# Side-chain swaps in a nanobody designed against a phytocyanin domain

A loop leucine, surrounded by binder side chains, is the most distinctive residue of this site on the phytocyanin domain-containing protein of Erythranthe guttata. The binder is a nanobody (VHH). Every structure described here, and every gain or loss, is a computational estimate rather than a measurement.

Target sequence: MALKKLVVVLLGVMLESNKVDATVWNVGDHGWTFDVQGWESGKNFMAGDTLVFNYKVGDHSVTIVNESNYKECIVPEDAIIYSSGHDEFVLNKGITYFTCGILGHCTAGMHIAPYAA

Starting nanobody: QVQLVESGGGLVQTGDSLRLSCAASGRTSNIFVMGWFRQAPGKERELVAAINWLTGSTYYADFAKGRFTISRDNAKNMLYLRMSSLKPEDTAVYYCAAQTMTYRGSTPRYDDYWGQGTQVTVSS

Here is the predicted structure of the unmutated complex.
Amino acid sequence: MALKKLVVVLLGVMLESNKVDATVWNVGDHGWTFDVQGWESGKNFMAGDTLVFNYKVGDHSVTIVNESNYKECIVPEDAIIYSSGHDEFVLNKGITYFTCGILGHCTAGMHIAPYAA
Amino acid sequence: QVQLVESGGGLVQTGDSLRLSCAASGRTSNIFVMGWFRQAPGKERELVAAINWLTGSTYYADFAKGRFTISRDNAKNMLYLRMSSLKPEDTAVYYCAAQTMTYRGSTPRYDDYWGQGTQVTVSS
Repeated sequence: MALKKLVVVLLGVMLESNKVDATVWNVGDHGWTFDVQGWESGKNFMAGDTLVFNYKVGDHSVTIVNESNYKECIVPEDAIIYSSGHDEFVLNKGITYFTCGILGHCTAGMHIAPYAA
Repeated sequence: QVQLVESGGGLVQTGDSLRLSCAASGRTSNIFVMGWFRQAPGKERELVAAINWLTGSTYYADFAKGRFTISRDNAKNMLYLRMSSLKPEDTAVYYCAAQTMTYRGSTPRYDDYWGQGTQVTVSS
């Protein structure tokens, strides 16, 4: 009796949380461009939120990398590079490291590392 | 597969102008972006300016805006950096760099190539 009630409450809480918390974020005040650095600061991202990267096709790209490659602005050979001009990513819990893989763009500030609760 | 050779560096005085050149050779047909980087003693390499072959878009670091001009000659595979109003803090080794873009199926792949660098020294 008590165990069945506890399981139902836990499932209900999880279902309600997932329905309520999906937010779509447009990355950068002016899109995915050179002034994006630090855009993620002070924002409360949640797992399941979507980040949208908008830019003119050919001007930028979006790549998810590990922490070391993020800090060094390295796009590894096996990276999946997104370049459609409108790239969408559902955030997992924790930090996700995004960079632009175009020569010099990451070092010029085109990288963000949002934390999702 | 891409070779880059810089030239035009040297010793100049504060306020002078200087033009750097970079000749690209080898498999140049896949060049997507070219740019200039610089590295001063004890500092990390930093982007100066870049030009995108595909879109024609240019980027300049804040310190370069209004003083430096990146340009290219596609027919000759040449990249240029015209530097004016030079200051002692512009003293660095300047590197030409190229990025190629190729595809494996529908997935783009980037490869970066670097020149050996050319020294620019700006005296007081």

Numbering runs sequentially along each chain and follows no antibody scheme. At the start, target Leu103 lies against binder Val33, Phe37, Ala97 and Gln99, and neighbouring target Ile102 meets binder Phe32. The nanobody's CDR2 loop hydrogen-bonds to target Gly58 and Asp59, while CDR3 reaches target Ser61, Glu77 and Ile81. Each mutant is built on and compared with the reference, the best design up to that point.

## 1. Met34 to Ile and Tyr59 to Arg

With Met34 to Ile in CDR1 and Tyr59 to Arg in CDR2, the mutant greatly underperforms the starting design in silico. In the reference, binder Met34 only grazes target Leu103, while binder Tyr59 rests against target Phe34 and Ala108. The mutant cannot be placed reliably on the target. A charged arginine may suit that nonpolar patch poorly, but the two swaps cannot be judged separately.

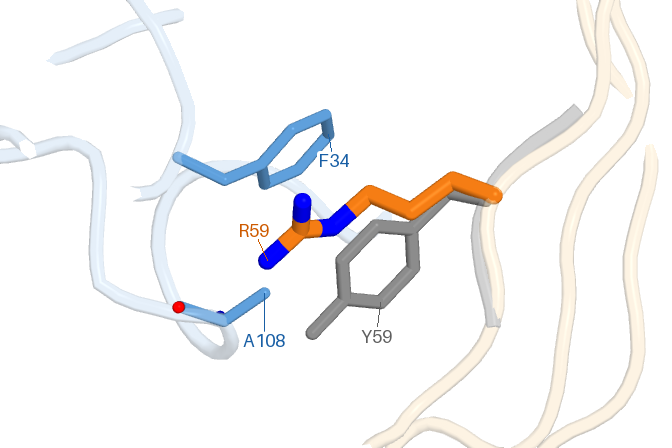
Tyr59 to Arg, overlaid on the earlier design's pose, with the old side chain in gray, the new one in orange, and target Phe34 and Ala108 in blue. Here and below, any dashes link polar atoms that lie close in one sampled model; only those that persist from model to model count as bonds in the text.

## 2. Val33 to Met

The predicted effect of Val33 to Met in CDR1 is negative. Valine contacts target Leu103, and the longer methionine reaches target Ile102 as well. However, binder Asn52 loses its hydrogen bond to the backbone of target Gly58. The extra bulk may shift the neighbouring CDR2 loop, costing more than the added hydrophobic contact returns.

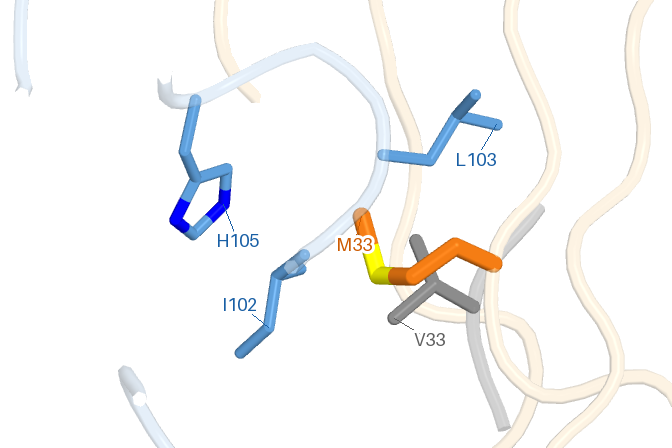
Val33 to Met beside target Ile102, Leu103 and His105.

## 3. Ser57 to Leu and Tyr110 to Met

Combining Ser57 to Leu in CDR2 with Tyr110 to Met in CDR3 has a strongly negative predicted effect. Leucine stays against target Asp59 but cannot replace serine's hydrogen bond to it. Methionine keeps tyrosine's contacts with target Ile81 and Gly101 but loses the hydrogen bond to target Ser61. Each swap removes a hydroxyl from a polar partner, so either could account for the decline.

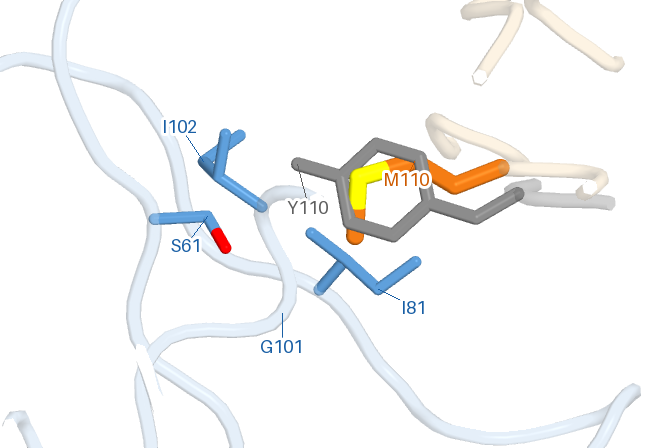
Tyr110 to Met among target Ser61, Ile81, Gly101 and Ile102.

## 4. Asn52 to Leu and Tyr110 to His

The mutant carrying Asn52 to Leu in CDR2 and Tyr110 to His underperforms by a wide margin in silico. In the reference, binder Asn52 hydrogen-bonds to the backbone of target Gly58, and binder Tyr110 to target Ser61. No dependable arrangement of the mutant complex emerges. Leucine's side chain cannot make the first bond, and histidine may be too short for the second.

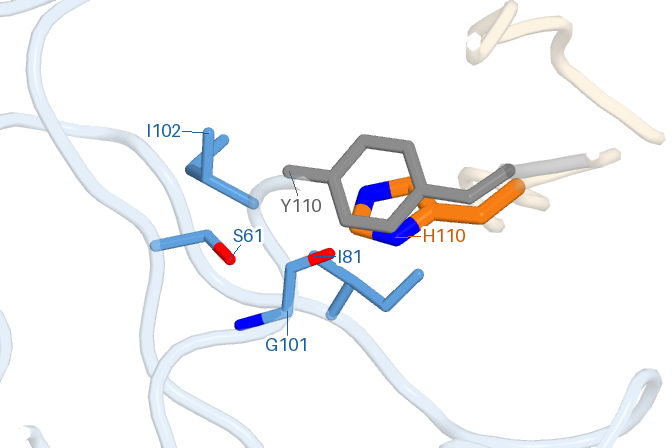
Tyr110 to His, shown with target Ser61, Ile81, Gly101 and Ile102.

## 5. Asp112 to Arg

For Asp112 to Arg in CDR3, the predicted effect is large and negative. The aspartate makes only marginal contact with target Leu103, yet with arginine the binder's position becomes uncertain. Direct contacts do not explain this. Reversing the charge and lengthening the side chain may disturb the shape of CDR3.

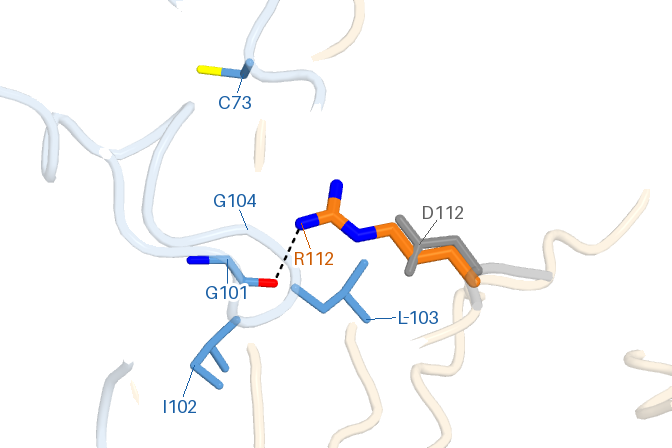
Asp112 to Arg with target Cys73 and the target stretch from Gly101 to Gly104.

## 6. Thr107 to Gly and Pro108 to Ile

With Thr107 to Gly and Pro108 to Ile, both in CDR3, the mutant outperforms the reference in silico. Binder position 107 has no lasting target contact before or after, and isoleucine sits against target Ile81 as proline does. A branched hydrocarbon may fit that residue better, or adding glycine and removing proline may let the loop relax. Both swaps are carried forward.

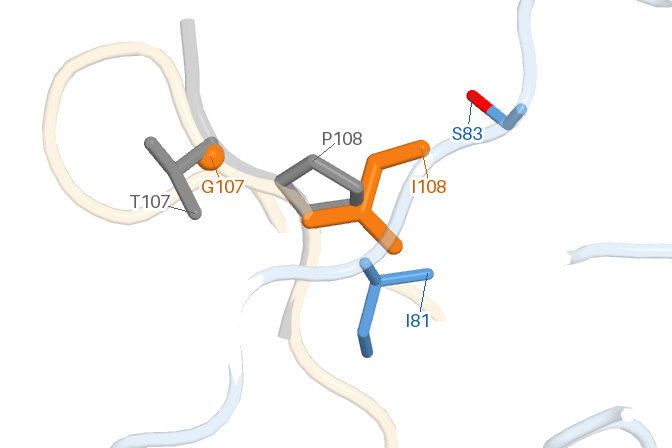
Pro108 to Ile and Thr107 to Gly, with target Ile81 and Ser83.

## 7. Ser57 to Asp and Tyr110 to Phe

Pairing Ser57 to Asp with Tyr110 to Phe gives a sharply negative predicted effect. The original side chains hydrogen-bond to target Asp59 and Ser61, respectively, and the mutant has no trustworthy modelled position. Aspartate would bring a negative charge up to target Asp59, while phenylalanine keeps the ring but lacks the hydroxyl. Repulsion and a missing bond are both plausible causes.

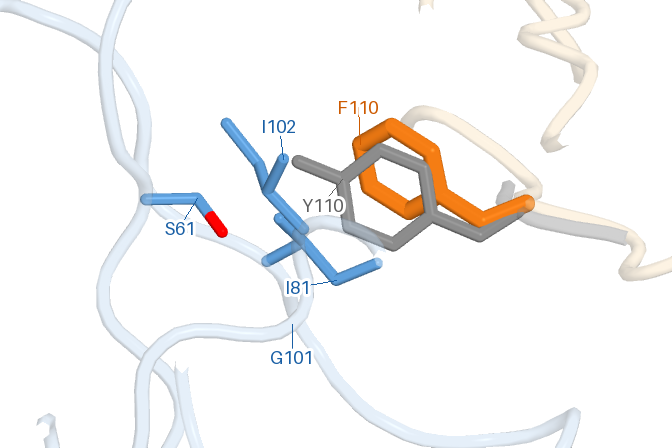
Tyr110 to Phe, overlaid on the earlier design's pose, with target Ser61, Ile81, Gly101 and Ile102.

## 8. Ala98 to Val and Tyr110 to Ser

Ala98 to Val and Tyr110 to Ser, both in CDR3, yield a mutant that heavily underperforms in silico. Binder Ala98 only brushes target Leu103 in the reference, and the mutant's placement is too uncertain to read contacts from. Serine retains a hydroxyl, but without the ring it probably cannot reach target Ser61 or cover target Ile81 and Gly101. The larger valine may also contribute.

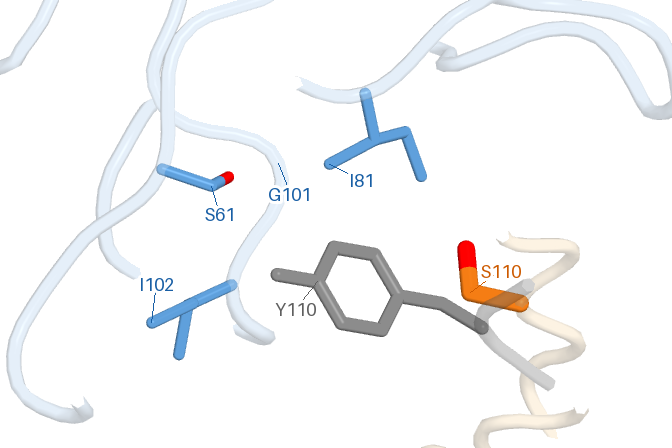
Tyr110 to Ser, with target Ser61, Ile81, Gly101 and Ile102 drawn.

## 9. Ile31 to Thr and Ser106 to Gly

The predicted effect of Ile31 to Thr in CDR1 together with Ser106 to Gly in CDR3 is positive. Neither position holds a consistent target contact in either design, so the contacts offer no explanation. A more polar CDR1 surface or a more flexible CDR3 might help indirectly. Both swaps enter the reference.

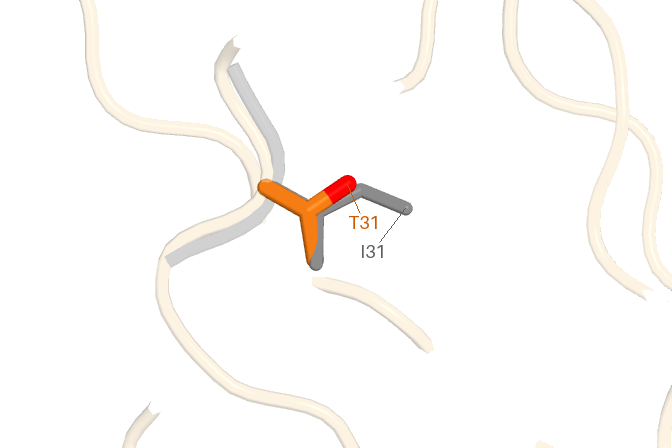
Ile31 to Thr, with no target residue near enough to be drawn.

## 10. Tyr59 to Val

After the swap Tyr59 to Val, the design underperforms in silico. Tyrosine spans target Phe34 and Ala108, whereas valine reaches only Phe34. Binder Thr55 also loses contact with target Gly58 and Asp59, including its hydrogen bond to the latter. This suggests that the aromatic ring both covers the nonpolar patch and steadies CDR2, which is consistent with the earlier mutant carrying arginine here.

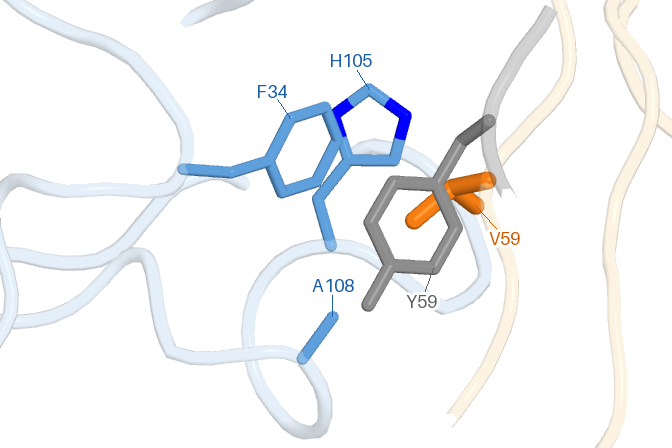
Tyr59 to Val near target Phe34, His105 and Ala108.

## 11. Ile108 to Trp

Ile108 to Trp has a strongly negative predicted effect. Despite its size, tryptophan keeps only a glancing contact with target Ile81, against which isoleucine sits firmly. Elsewhere, binder Arg104 gains a salt bridge to target Glu77, but binder Asp111 comes close to the same negative charge. The bulky indole appears to rearrange CDR3, and the new salt bridge evidently does not compensate.

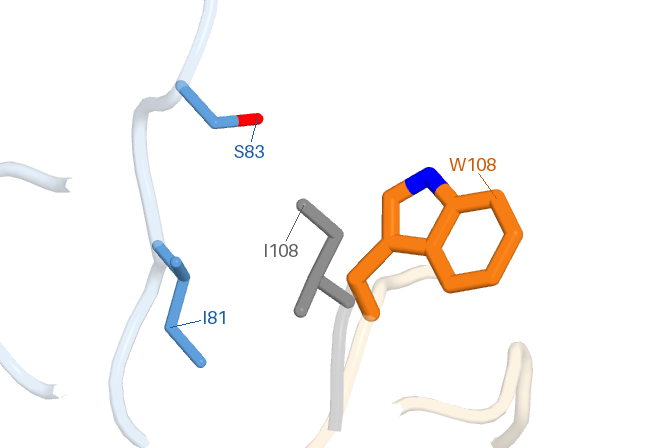
Ile108 to Trp alongside target Ile81 and Ser83.

## 12. Phe32 to Gln and Leu54 to Phe

With Phe32 to Gln in CDR1 and Leu54 to Phe in CDR2, the mutant greatly underperforms in silico. Glutamine gives up most of the ring's contact with target Ile102, and binder position 54 loses its faint contact with target Gly58. Packing also lapses between binder Thr55 and target Asp59, and between binder Ala97 and target Leu103. Uncovering the hydrophobic Ile102 is a likely cause, though neither swap is tested alone.

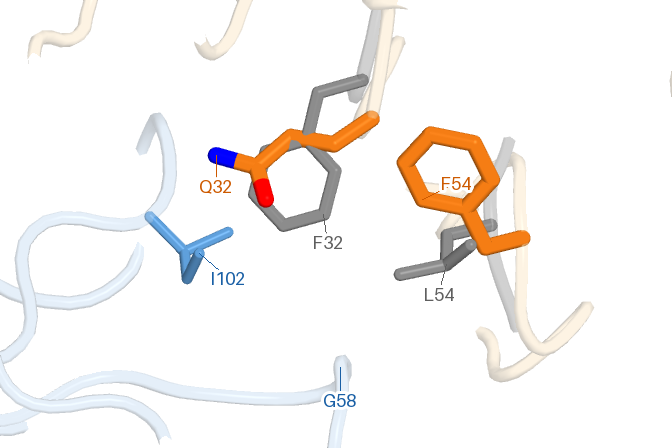
Phe32 to Gln and Leu54 to Phe, with target Gly58 and Ile102.

## 13. Ala98 to Asn and Tyr110 to Trp

For Ala98 to Asn with Tyr110 to Trp, the predicted effect is large and negative. Binder position 98 remains at the fringe of target Leu103. Tryptophan lies against target Ser61, Ile81, Gly101 and Ile102 but makes no hydrogen bond to Ser61, and binder Thr55 loses its packing against target Asp59. Broader contact may be a poor substitute for that bond, although the asparagine could also be responsible.

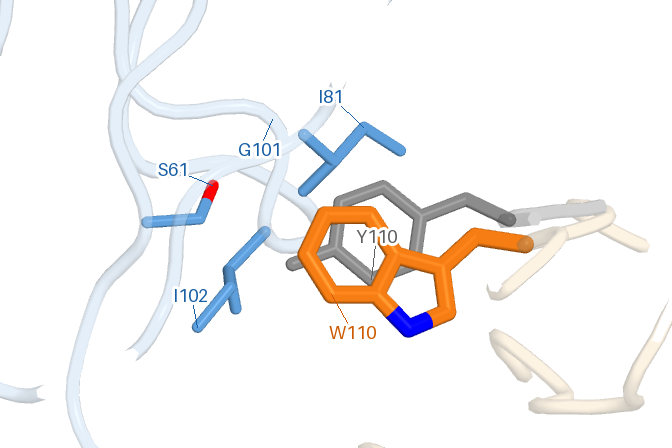
Tyr110 to Trp among target Ser61, Ile81, Gly101 and Ile102.

## 14. Phe32 to Asn and Ser57 to Asn

The mutant with Phe32 to Asn and Ser57 to Asn underperforms by a wide margin in silico. Binder Asn32 scarcely reaches target Ile102, which the phenyl ring covers in the reference. Binder Asn57 fails to reproduce serine's hydrogen bond to target Asp59, and binder Thr55 loses its hold on that aspartate too. Binder Tyr110 gains contact with target Ile102, apparently too little to offset these losses.

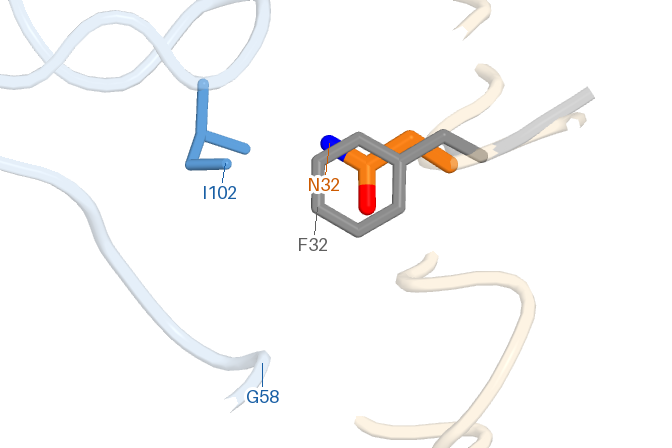
Phe32 to Asn, shown with target Gly58 and Ile102.

## 15. Trp53 to Leu

After the swap Trp53 to Leu in CDR2, the design outperforms the reference in silico. Neither side chain engages the target persistently, but binder Tyr110 now lies against target Ile102 as well. The benefit is presumably indirect, with a smaller residue perhaps letting the surrounding loops settle more closely. This mutant becomes the reference.

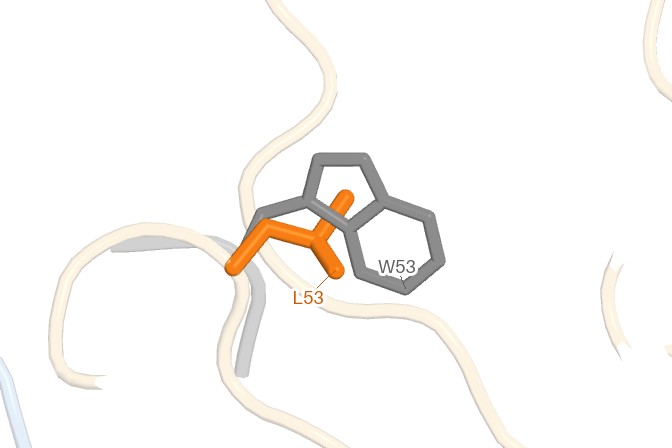
Trp53 to Leu, with no target residue close enough to appear.

## 16. Thr55 to Asn and Tyr110 to Thr

Together, Thr55 to Asn in CDR2 and Tyr110 to Thr have a sharply negative predicted effect. Asparagine preserves the hydrogen bond to target Asp59 but loses the packing against it and target Gly58. Binder Thr110 only skims target Ile81, giving up tyrosine's bond to target Ser61 and its contacts with target Gly101 and Ile102. Polar groups alone seem insufficient without the shape that fits these surfaces.

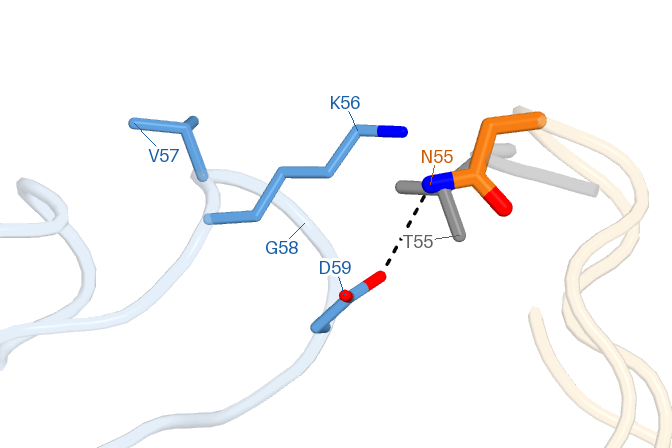
Thr55 to Asn beside target Lys56, Val57, Gly58 and Asp59.

## 17. Asn52 to Ile and Ile108 to Leu

With Asn52 to Ile and Ile108 to Leu, the mutant underperforms in silico. Binder Ile52 trades the hydrogen bond to the backbone of target Gly58 for slight contacts with target Gly58, Asp59, Ile102 and His105. Binder Leu108 still rests on target Ile81, while binder Tyr110 withdraws from target Ile102. The lost hydrogen bond is the likelier cause, but the leucine cannot be excluded.

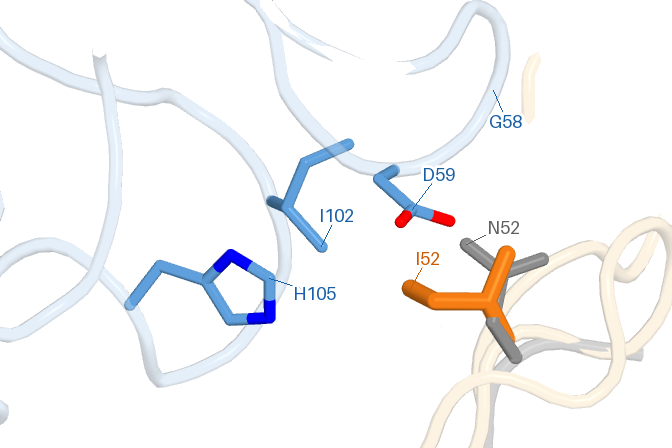
Asn52 to Ile near target Gly58, Asp59, Ile102 and His105.

## The resulting design

The best design overall is mutant 15, which far outperforms the starting nanobody in silico. It carries Ile31 to Thr, Trp53 to Leu, Ser106 to Gly, Thr107 to Gly and Pro108 to Ile. Its interface is predicted with confidence, although binding is untested.

Final nanobody: QVQLVESGGGLVQTGDSLRLSCAASGRTSNTFVMGWFRQAPGKERELVAAINLLTGSTYYADFAKGRFTISRDNAKNMLYLRMSSLKPEDTAVYYCAAQTMTYRGGGIRYDDYWGQGTQVTVSS

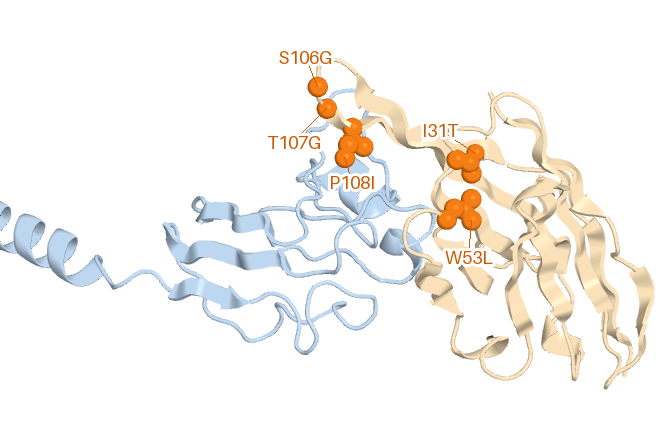
The whole final complex, with the target in pale blue, the binder in pale orange, and side chains that differ from the start as orange spheres.

## What the target wants from a binder

The predictions favor close, mostly hydrophobic cover over target Ile102, Leu103 and Gly104. Binder Phe32, Val33, Phe37, Leu47, Ala97 and Trp114 provide it, while binder Gln99 hydrogen-bonds to the backbone of target Gly101 and Leu103. They also favor an aromatic ring at binder position 59, across target Phe34 and Ala108, and a medium-sized aliphatic residue at binder position 108, against target Ile81. Binder Arg109 stays against target Glu77, though without its initial salt bridge.

At the polar part of the site, the favored pairs are binder Asn52 with the backbone of target Gly58, and the small hydroxyl-bearing Thr55 and Ser57 of the binder with target Asp59. Binder Tyr110 supplies both a ring for target Ile81 and a hydroxyl for target Ser61. Every mutant lacking this tyrosine greatly underperforms in silico, although each carries a second swap.

The computed gains leave these pairings intact and come mostly from smaller residues at loop positions outside the interface. On the binder, the predictions argue against extra bulk at positions 33 and 108, arginine at 112 and valine at 59. Less directly, the paired swaps argue against polar replacements for Phe32 and against exchanging an established hydrogen bond for more nonpolar contact.